# Reading a nanobody interface, change by change

The target is an Activator of Hsp90 ATPase homologue 1/2-like C-terminal domain-containing protein, possibly a single domain of it.

Target sequence: MKGVRMASGKDLQVSTFGYISRCPVQVYEAIADPRQLERYFATGGVSGRLETGSTVYWDFVDFPGAFPVQVVSATQAEHIELRWGQANELRSVNFEFEPFRNFTRTKLTITEGSWPLTPAGAQEALGSQMGWTGMLSALKAWLEYGVNLRDGFYKQ

The binder is a nanobody, numbered sequentially along its chain like the target.

Starting sequence: QVQLQESGGGLVQAGGSLRLTCALSERLDGPVLMGWFRQPPGKEREFVASLYDPGGDTHYTDSVKGRFTISRDNAENTLYLQMNSLKTEDTAVYYCAALDVNGSVGPDGDFYWGQGTQVTVSS

In silico complex, binder last:
Amino acid sequence: MKGVRMASGKDLQVSTFGYISRCPVQVYEAIADPRQLERYFATGGVSGRLETGSTVYWDFVDFPGAFPVQVVSATQAEHIELRWGQANELRSVNFEFEPFRNFTRTKLTITEGSWPLTPAGAQEALGSQMGWTGMLSALKAWLEYGVNLRDGFYKQ
Amino acid sequence: QVQLQESGGGLVQAGGSLRLTCALSERLDGPVLMGWFRQPPGKEREFVASLYDPGGDTHYTDSVKGRFTISRDNAENTLYLQMNSLKTEDTAVYYCAALDVNGSVGPDGDFYWGQGTQVTVSS
Repeated sequence: MKGVRMASGKDLQVSTFGYISRCPVQVYEAIADPRQLERYFATGGVSGRLETGSTVYWDFVDFPGAFPVQVVSATQAEHIELRWGQANELRSVNFEFEPFRNFTRTKLTITEGSWPLTPAGAQEALGSQMGWTGMLSALKAWLEYGVNLRDGFYKQ
Repeated sequence: QVQLQESGGGLVQAGGSLRLTCALSERLDGPVLMGWFRQPPGKEREFVASLYDPGGDTHYTDSVKGRFTISRDNAENTLYLQMNSLKTEDTAVYYCAALDVNGSVGPDGDFYWGQGTQVTVSS
């Protein structure tokens, strides 16, 4: 079963991946650099660079309202761990960068969890799966073609 | 356009050391990834080491960890690769590479490459 996976125990976790024809540093910087991330994903604005121990804010023109994002760890070209969500129910998001073809390409895996194993939790997990896959697609389009694929994707 | 010129290659016996130098023709504005790649005889070009500016983060391929050190001199606009404890499998043409991270978005984004310098490690 690809895409949505049961976490250990009774919680839901989602996972998605994509291949990008750019080196892991380039892919990492497209996420960590606010001037890039706001061009293809958080198009309402990104308050700062992803640095270990910082809190940044992501805003989306298609879903207004700045979201606080806690940066648990950010190790260039290797991984990023974030936490976000409701103040008392933060979820972890992990970005794993795997080098491919001698550091010239990247497999990026994004995993988020967890949600309770309930109809409401499942709906949220499925929405998250869709959102991160959309982010991967927009990231690939941004790096390889220089375009904002997200523009008009969720709202006309 | 930035141009890269490698030097410092040559013939060395196994266990020896070499220091490769890469002169960049101009300083790249904004974030830069600098690195060394190598092409062993009959094989594809492979990653060796990288250094990210700003911050100085480095990455190394596993086969060179602990033996090779990438560094730079901002005042001289120069990238180095110190290669110690050389092995015959380190024989390759070594290429310096630089990536202007801000300018690498889109279909034309890629590393700037040097012409290469030969390193030959004899047993």

The target's site includes helical residues such as Val25, Gln26, Glu29, Gln36 and Trp142 to Tyr145, flanked by loop residues such as Arg22, Asp33, Gln76 and Phe103. All structures and binding effects here come from calculation, not experiment.

Each variant changes the binder and is compared with the baseline, the best design up to that point.

## 1. Ser104Asp

CDR3's Ser104 hydrogen-bonds through its backbone to the target's Gln26. What does an acidic side chain do here?

Prediction: Binding is reduced, and no reliable pose emerges. Aspartate keeps the same backbone, so its charge or extra bulk may be the difficulty.

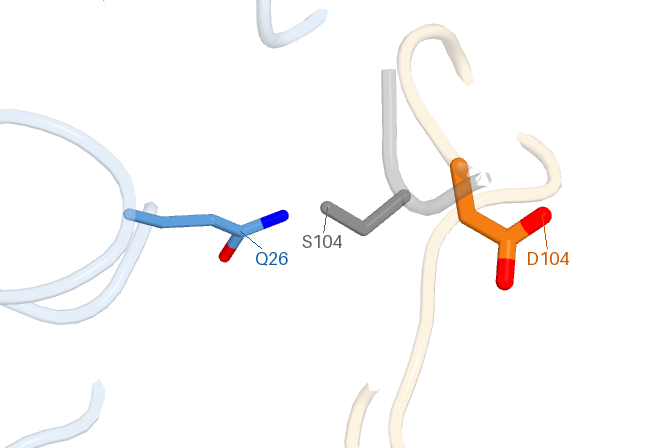
Ser104Asp beside the target's Gln26, with the old side chain gray, the new one orange and target residues blue. These views use one predicted model apiece and draw its polar contacts as dashes; the text counts only contacts that most of the models share.

## 2. Phe111Tyr

Phe111, in CDR3, rests against the target's Cys23. Does adding a hydroxyl matter?

Prediction: Binding is essentially unchanged, and Phe111 stays. Tyrosine only grazes Cys23, and its hydroxyl finds no target partner.

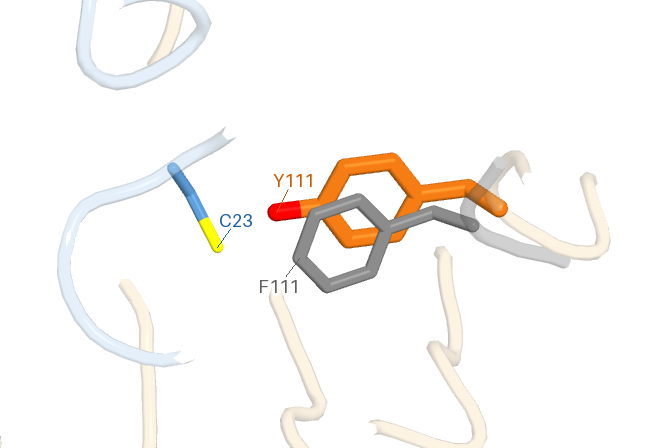
Phe111Tyr beside the target's Cys23.

## 3. Tyr52Arg

CDR2's Tyr52 lies against the target's Val25 and Gln76 and hydrogen-bonds to Glu29. How does arginine compare?

Prediction: The variant ranks lower, and its placement is uncertain. Arginine could in principle pair with Glu29, but a flexible, charged chain probably replaces the ring's packing poorly.

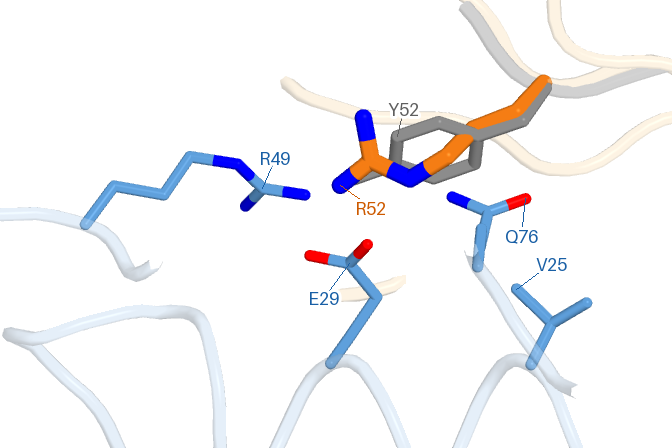
Tyr52Arg overlaid on the baseline pose, with the target's Val25, Glu29, Arg49 and Gln76.

## 4. Asp57Val

Asp57, in CDR2, only brushes the target's Gln76. What follows from a small hydrophobic replacement?

Prediction: Computed binding goes up, and Val57 enters the baseline. Valine settles against Gln76, plausibly because it can cover the glutamine's methylene groups without the cost of shielding a charge from water.

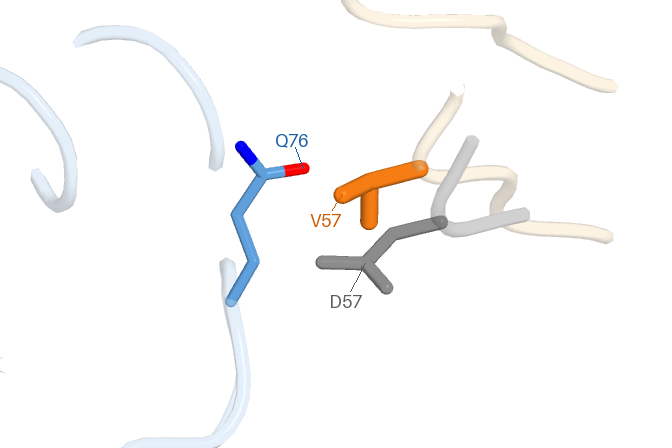
Asp57Val beside the target's Gln76.

## 5. Asn102Tyr

The binder's Asn102, in CDR3, makes glancing contact with the target's Asp33 and Gln36. How does tyrosine fare?

Prediction: Binding is improved, so Tyr102 is carried forward. It hydrogen-bonds to Asp33 and Arg35 and leans on Arg35 and Gln36. Its longer reach seems to let it engage a polar patch that asparagine hardly uses.

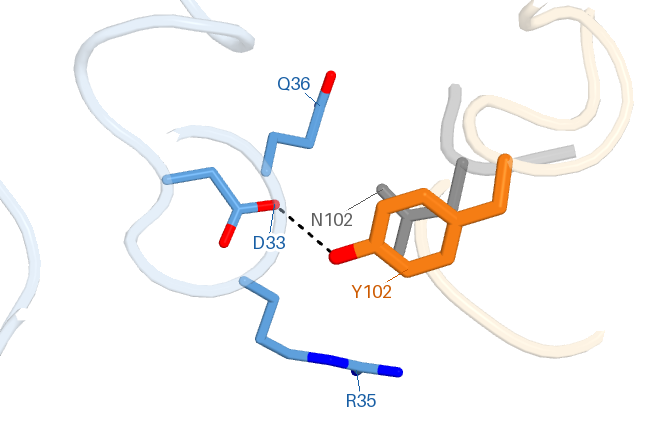
Asn102Tyr with the target's Asp33, Arg35 and Gln36.

## 6. Gly106Phe

The backbone of CDR3's Gly106 hydrogen-bonds to the target's Arg22 and to the backbone of Leu143. What happens when it gains a ring?

Prediction: Computed binding goes down sharply, with no dependable pose. Such a close backbone approach may leave no room for a large side chain.

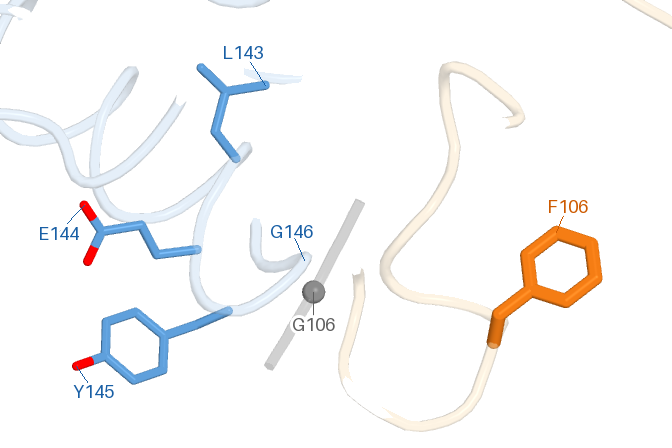
Gly106Phe overlaid on the baseline pose, with the target's Leu143, Glu144, Tyr145 and Gly146.

## 7. Leu33Phe

CDR1's Leu33 sits against the target's Val25. What is the effect of a larger hydrophobic residue?

Prediction: The variant ranks far lower. Phenylalanine touches both Val25 and the target's Phe103, while the binder's His59 loses contact with the target's Ala77. The ring may shift the surrounding fit, though the contacts hardly explain so large a drop.

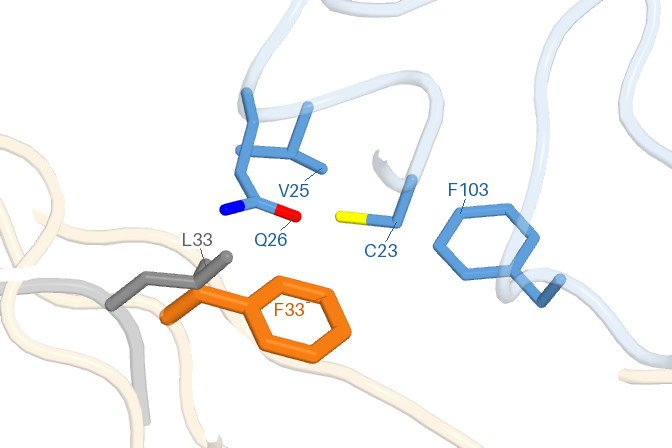
Leu33Phe with the target's Cys23, Val25, Gln26 and Phe103.

## 8. Gly106Glu

Gly106 bonds through its backbone to the target's Arg22 and Leu143. How does flexible, charged glutamate do in its place?

Prediction: Binding is greatly reduced, and the pose cannot be trusted. Two very different replacements now behave alike, suggesting that the loop needs glycine's small size or its backbone freedom.

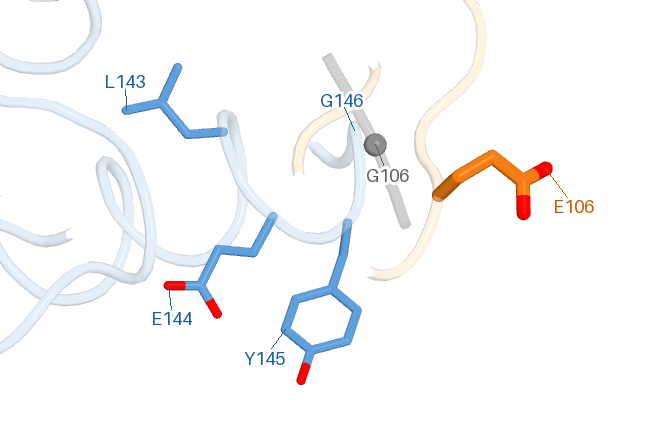
Gly106Glu overlaid on the baseline pose, with the target's Leu143, Glu144, Tyr145 and Gly146.

## 9. Val105Ala

In the baseline, CDR3's Val105 contacts the target's Trp142. What comes of trimming it to alanine?

Prediction: Computed binding goes down steeply, and no convincing pose is found. Valine's branched side chain probably supplies a hydrophobic anchor that a lone methyl group cannot.

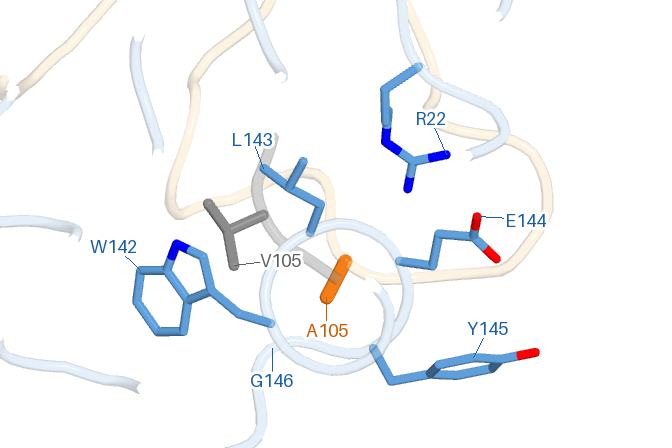
Val105Ala with the target's Arg22 and Trp142 through Gly146.

## 10. Tyr52Phe

Tyr52 now packs against the target's Glu29, without its initial hydrogen bond. What does removing the hydroxyl do?

Prediction: Binding is greatly improved, and Phe52 joins the baseline. The ring contacts the target's Val25, Glu29 and Gln76. The binder's Val101 also gains contact with Glu29, while Tyr102 trades its hydrogen bonds to the target's Asp33 and Arg35 for one to Arg39. Together with the arginine result, this suggests a spot suited to a nonpolar ring, despite the nearby acid.

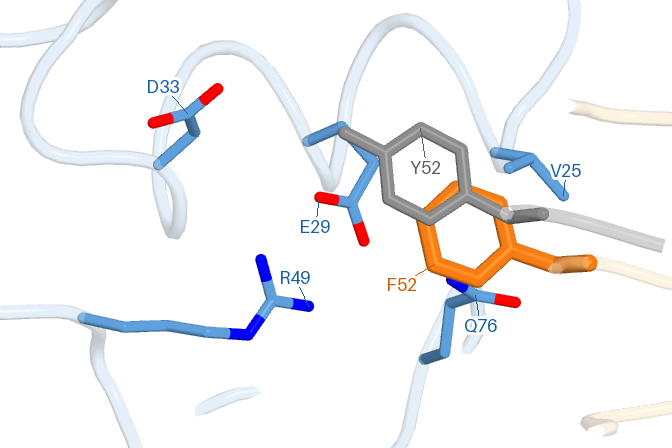
Tyr52Phe with the target's Val25, Glu29, Asp33, Arg49 and Gln76.

## 11. Val105Phe

Val105 currently touches the target's Trp142 and Leu143. How does an aromatic side chain compare?

Prediction: The variant ranks lower. Phenylalanine keeps both contacts and reaches the target's Gln36, but the binder's Val101 leaves Glu29, and Tyr102 switches its hydrogen bond from Arg39 to Asp33. A rigid ring may be too bulky for this space.

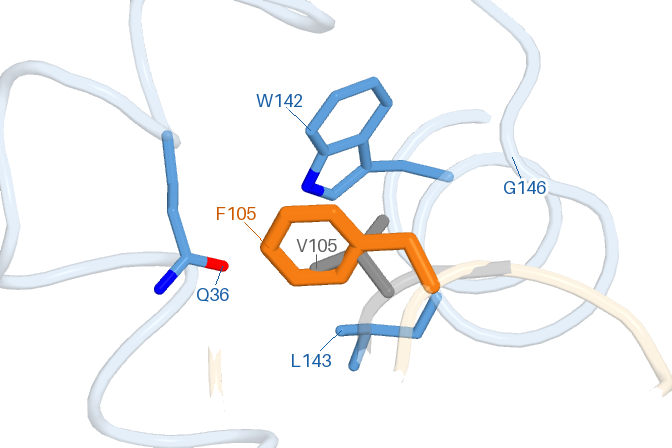
Val105Phe with the target's Gln36, Trp142, Leu143 and Gly146.

## 12. Val101Ile + Val105Ile

In CDR3, Val101 lies against the target's Glu29, and Val105 against Trp142 and Leu143. What if each gains one carbon?

Prediction: Computed binding goes up, and both changes are kept. Ile101 only skims Gln26, Glu29 and Gln36, whereas Ile105 holds Trp142 and Leu143 and adds Gln36. The binder's Tyr102 gives up Arg39 to pack against and hydrogen-bond with the target's Asp33. Modest growth may fill the space better, but neither change is tested alone, so the credit cannot be divided.

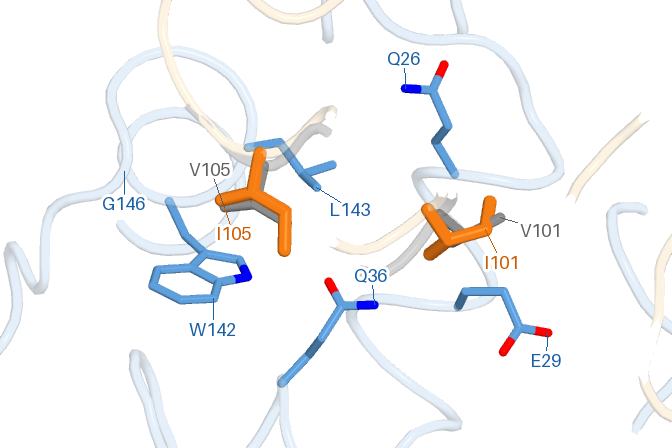
Val101Ile + Val105Ile with the target's Gln26, Glu29, Gln36, Trp142, Leu143 and Gly146.

## 13. Val57Ile

The binder's Val57 rests on the target's Gln76. Does an extra carbon make a difference here?

Prediction: Binding is about unchanged, so Val57 remains. Isoleucine makes the same contact, suggesting that valine already covers the useful surface.

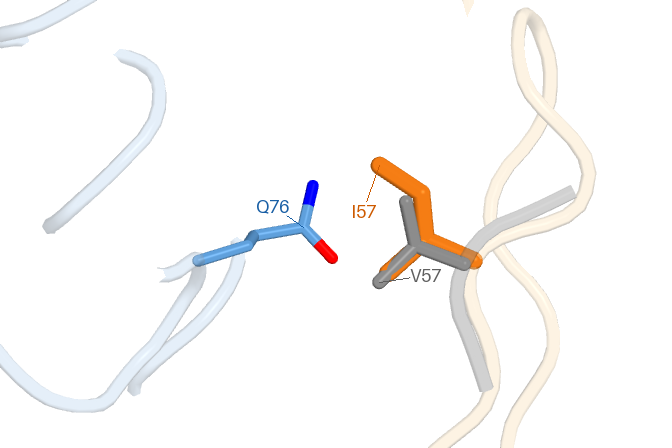
Val57Ile beside the target's Gln76.

## 14. Leu33Gly

Leu33 meets the target's Val25. What happens without its side chain?

Prediction: The variant ranks much lower. Glycine has no lasting target contact, and the binder's His59 loses a hydrogen bond to Gln76, although Ser104 gains a backbone bond to the target's Arg22. With both larger and smaller replacements costly, leucine appears well sized for this spot.

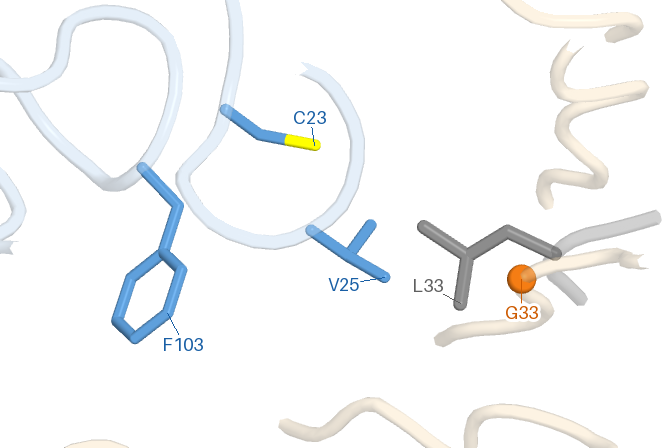
Leu33Gly with the target's Cys23, Val25 and Phe103.

## 15. His59Ser + Tyr102Asn

CDR2's His59 hydrogen-bonds to the target's Gln76, while Tyr102 bonds to Asp33 and packs against Asp33 and Gln36. How do two smaller polar residues fare?

Prediction: Binding is reduced, and the baseline stands. Ser59 makes no stable target contact, and the binder's Asn102 scarcely reaches Asp33 and Gln36. Framework residue Phe47 gains a backbone hydrogen bond to the target's own Asn102. The drop fits tyrosine's earlier benefit, but either change could contribute.

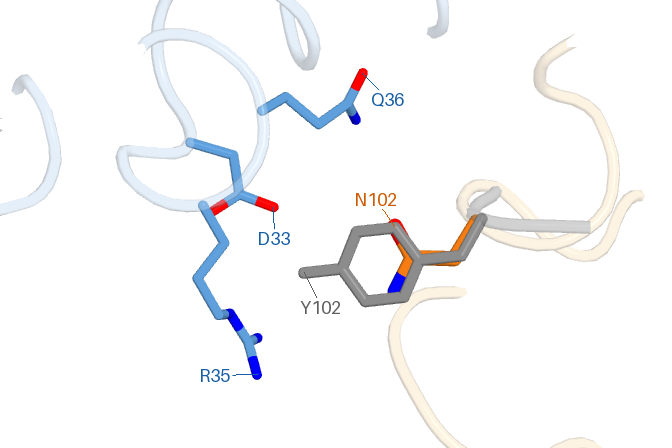
Tyr102Asn with the target's Asp33, Arg35 and Gln36.

## What the predictions favor

The best design is variant 12, carrying Tyr52Phe + Asp57Val + Val101Ile + Asn102Tyr + Val105Ile. Its predicted binding is far better than the starting design's, and its interface is modelled with confidence.

Final sequence: QVQLQESGGGLVQAGGSLRLTCALSERLDGPVLMGWFRQPPGKEREFVASLFDPGGVTHYTDSVKGRFTISRDNAENTLYLQMNSLKTEDTAVYYCAALDIYGSIGPDGDFYWGQGTQVTVSS

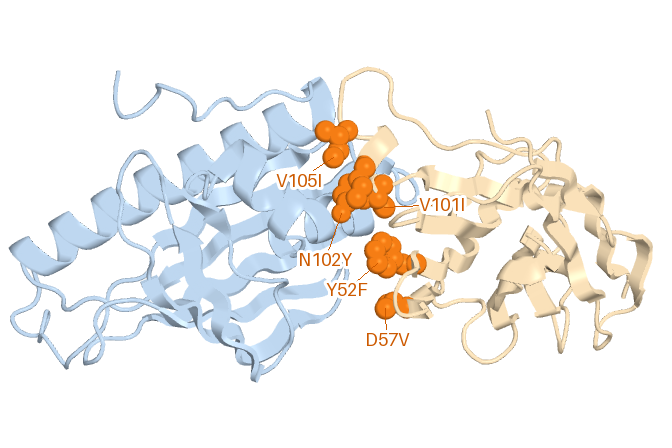
The final complex, with the target pale blue, the binder pale orange and side chains that differ from the start as orange spheres.

The predictions favor well-fitted hydrophobic side chains on the binder: Leu33 against the target's Val25, Phe52 across Val25, Glu29 and Gln76, and valine or isoleucine at 57 against Gln76. Binder position 105 suits a medium, branched residue against the target's Trp142 and Leu143, with isoleucine favored in combination with Ile101.

For polar contacts, they favor Tyr102 reaching the target's Asp33 and Gln36, Ser104 bonding to Gln26, and Gly106 bringing the backbone up to Arg22 and Leu143. His59 also bonds to the target's Gln76, though its contribution is not isolated. Framework residues 45 to 47 meet the target's Asn102 and Phe103, and the binder's Leu99 and Pro107 rest on Gln26 and Tyr145 respectively, but these positions are untested.

The changes to avoid in the binder are arginine at 52, aspartate at 104, replacing Gly106, and either stripping down positions 33 and 105 or enlarging them to phenylalanine. On this target, predicted binding appears to depend more on a side chain's fit than on how many residues it touches.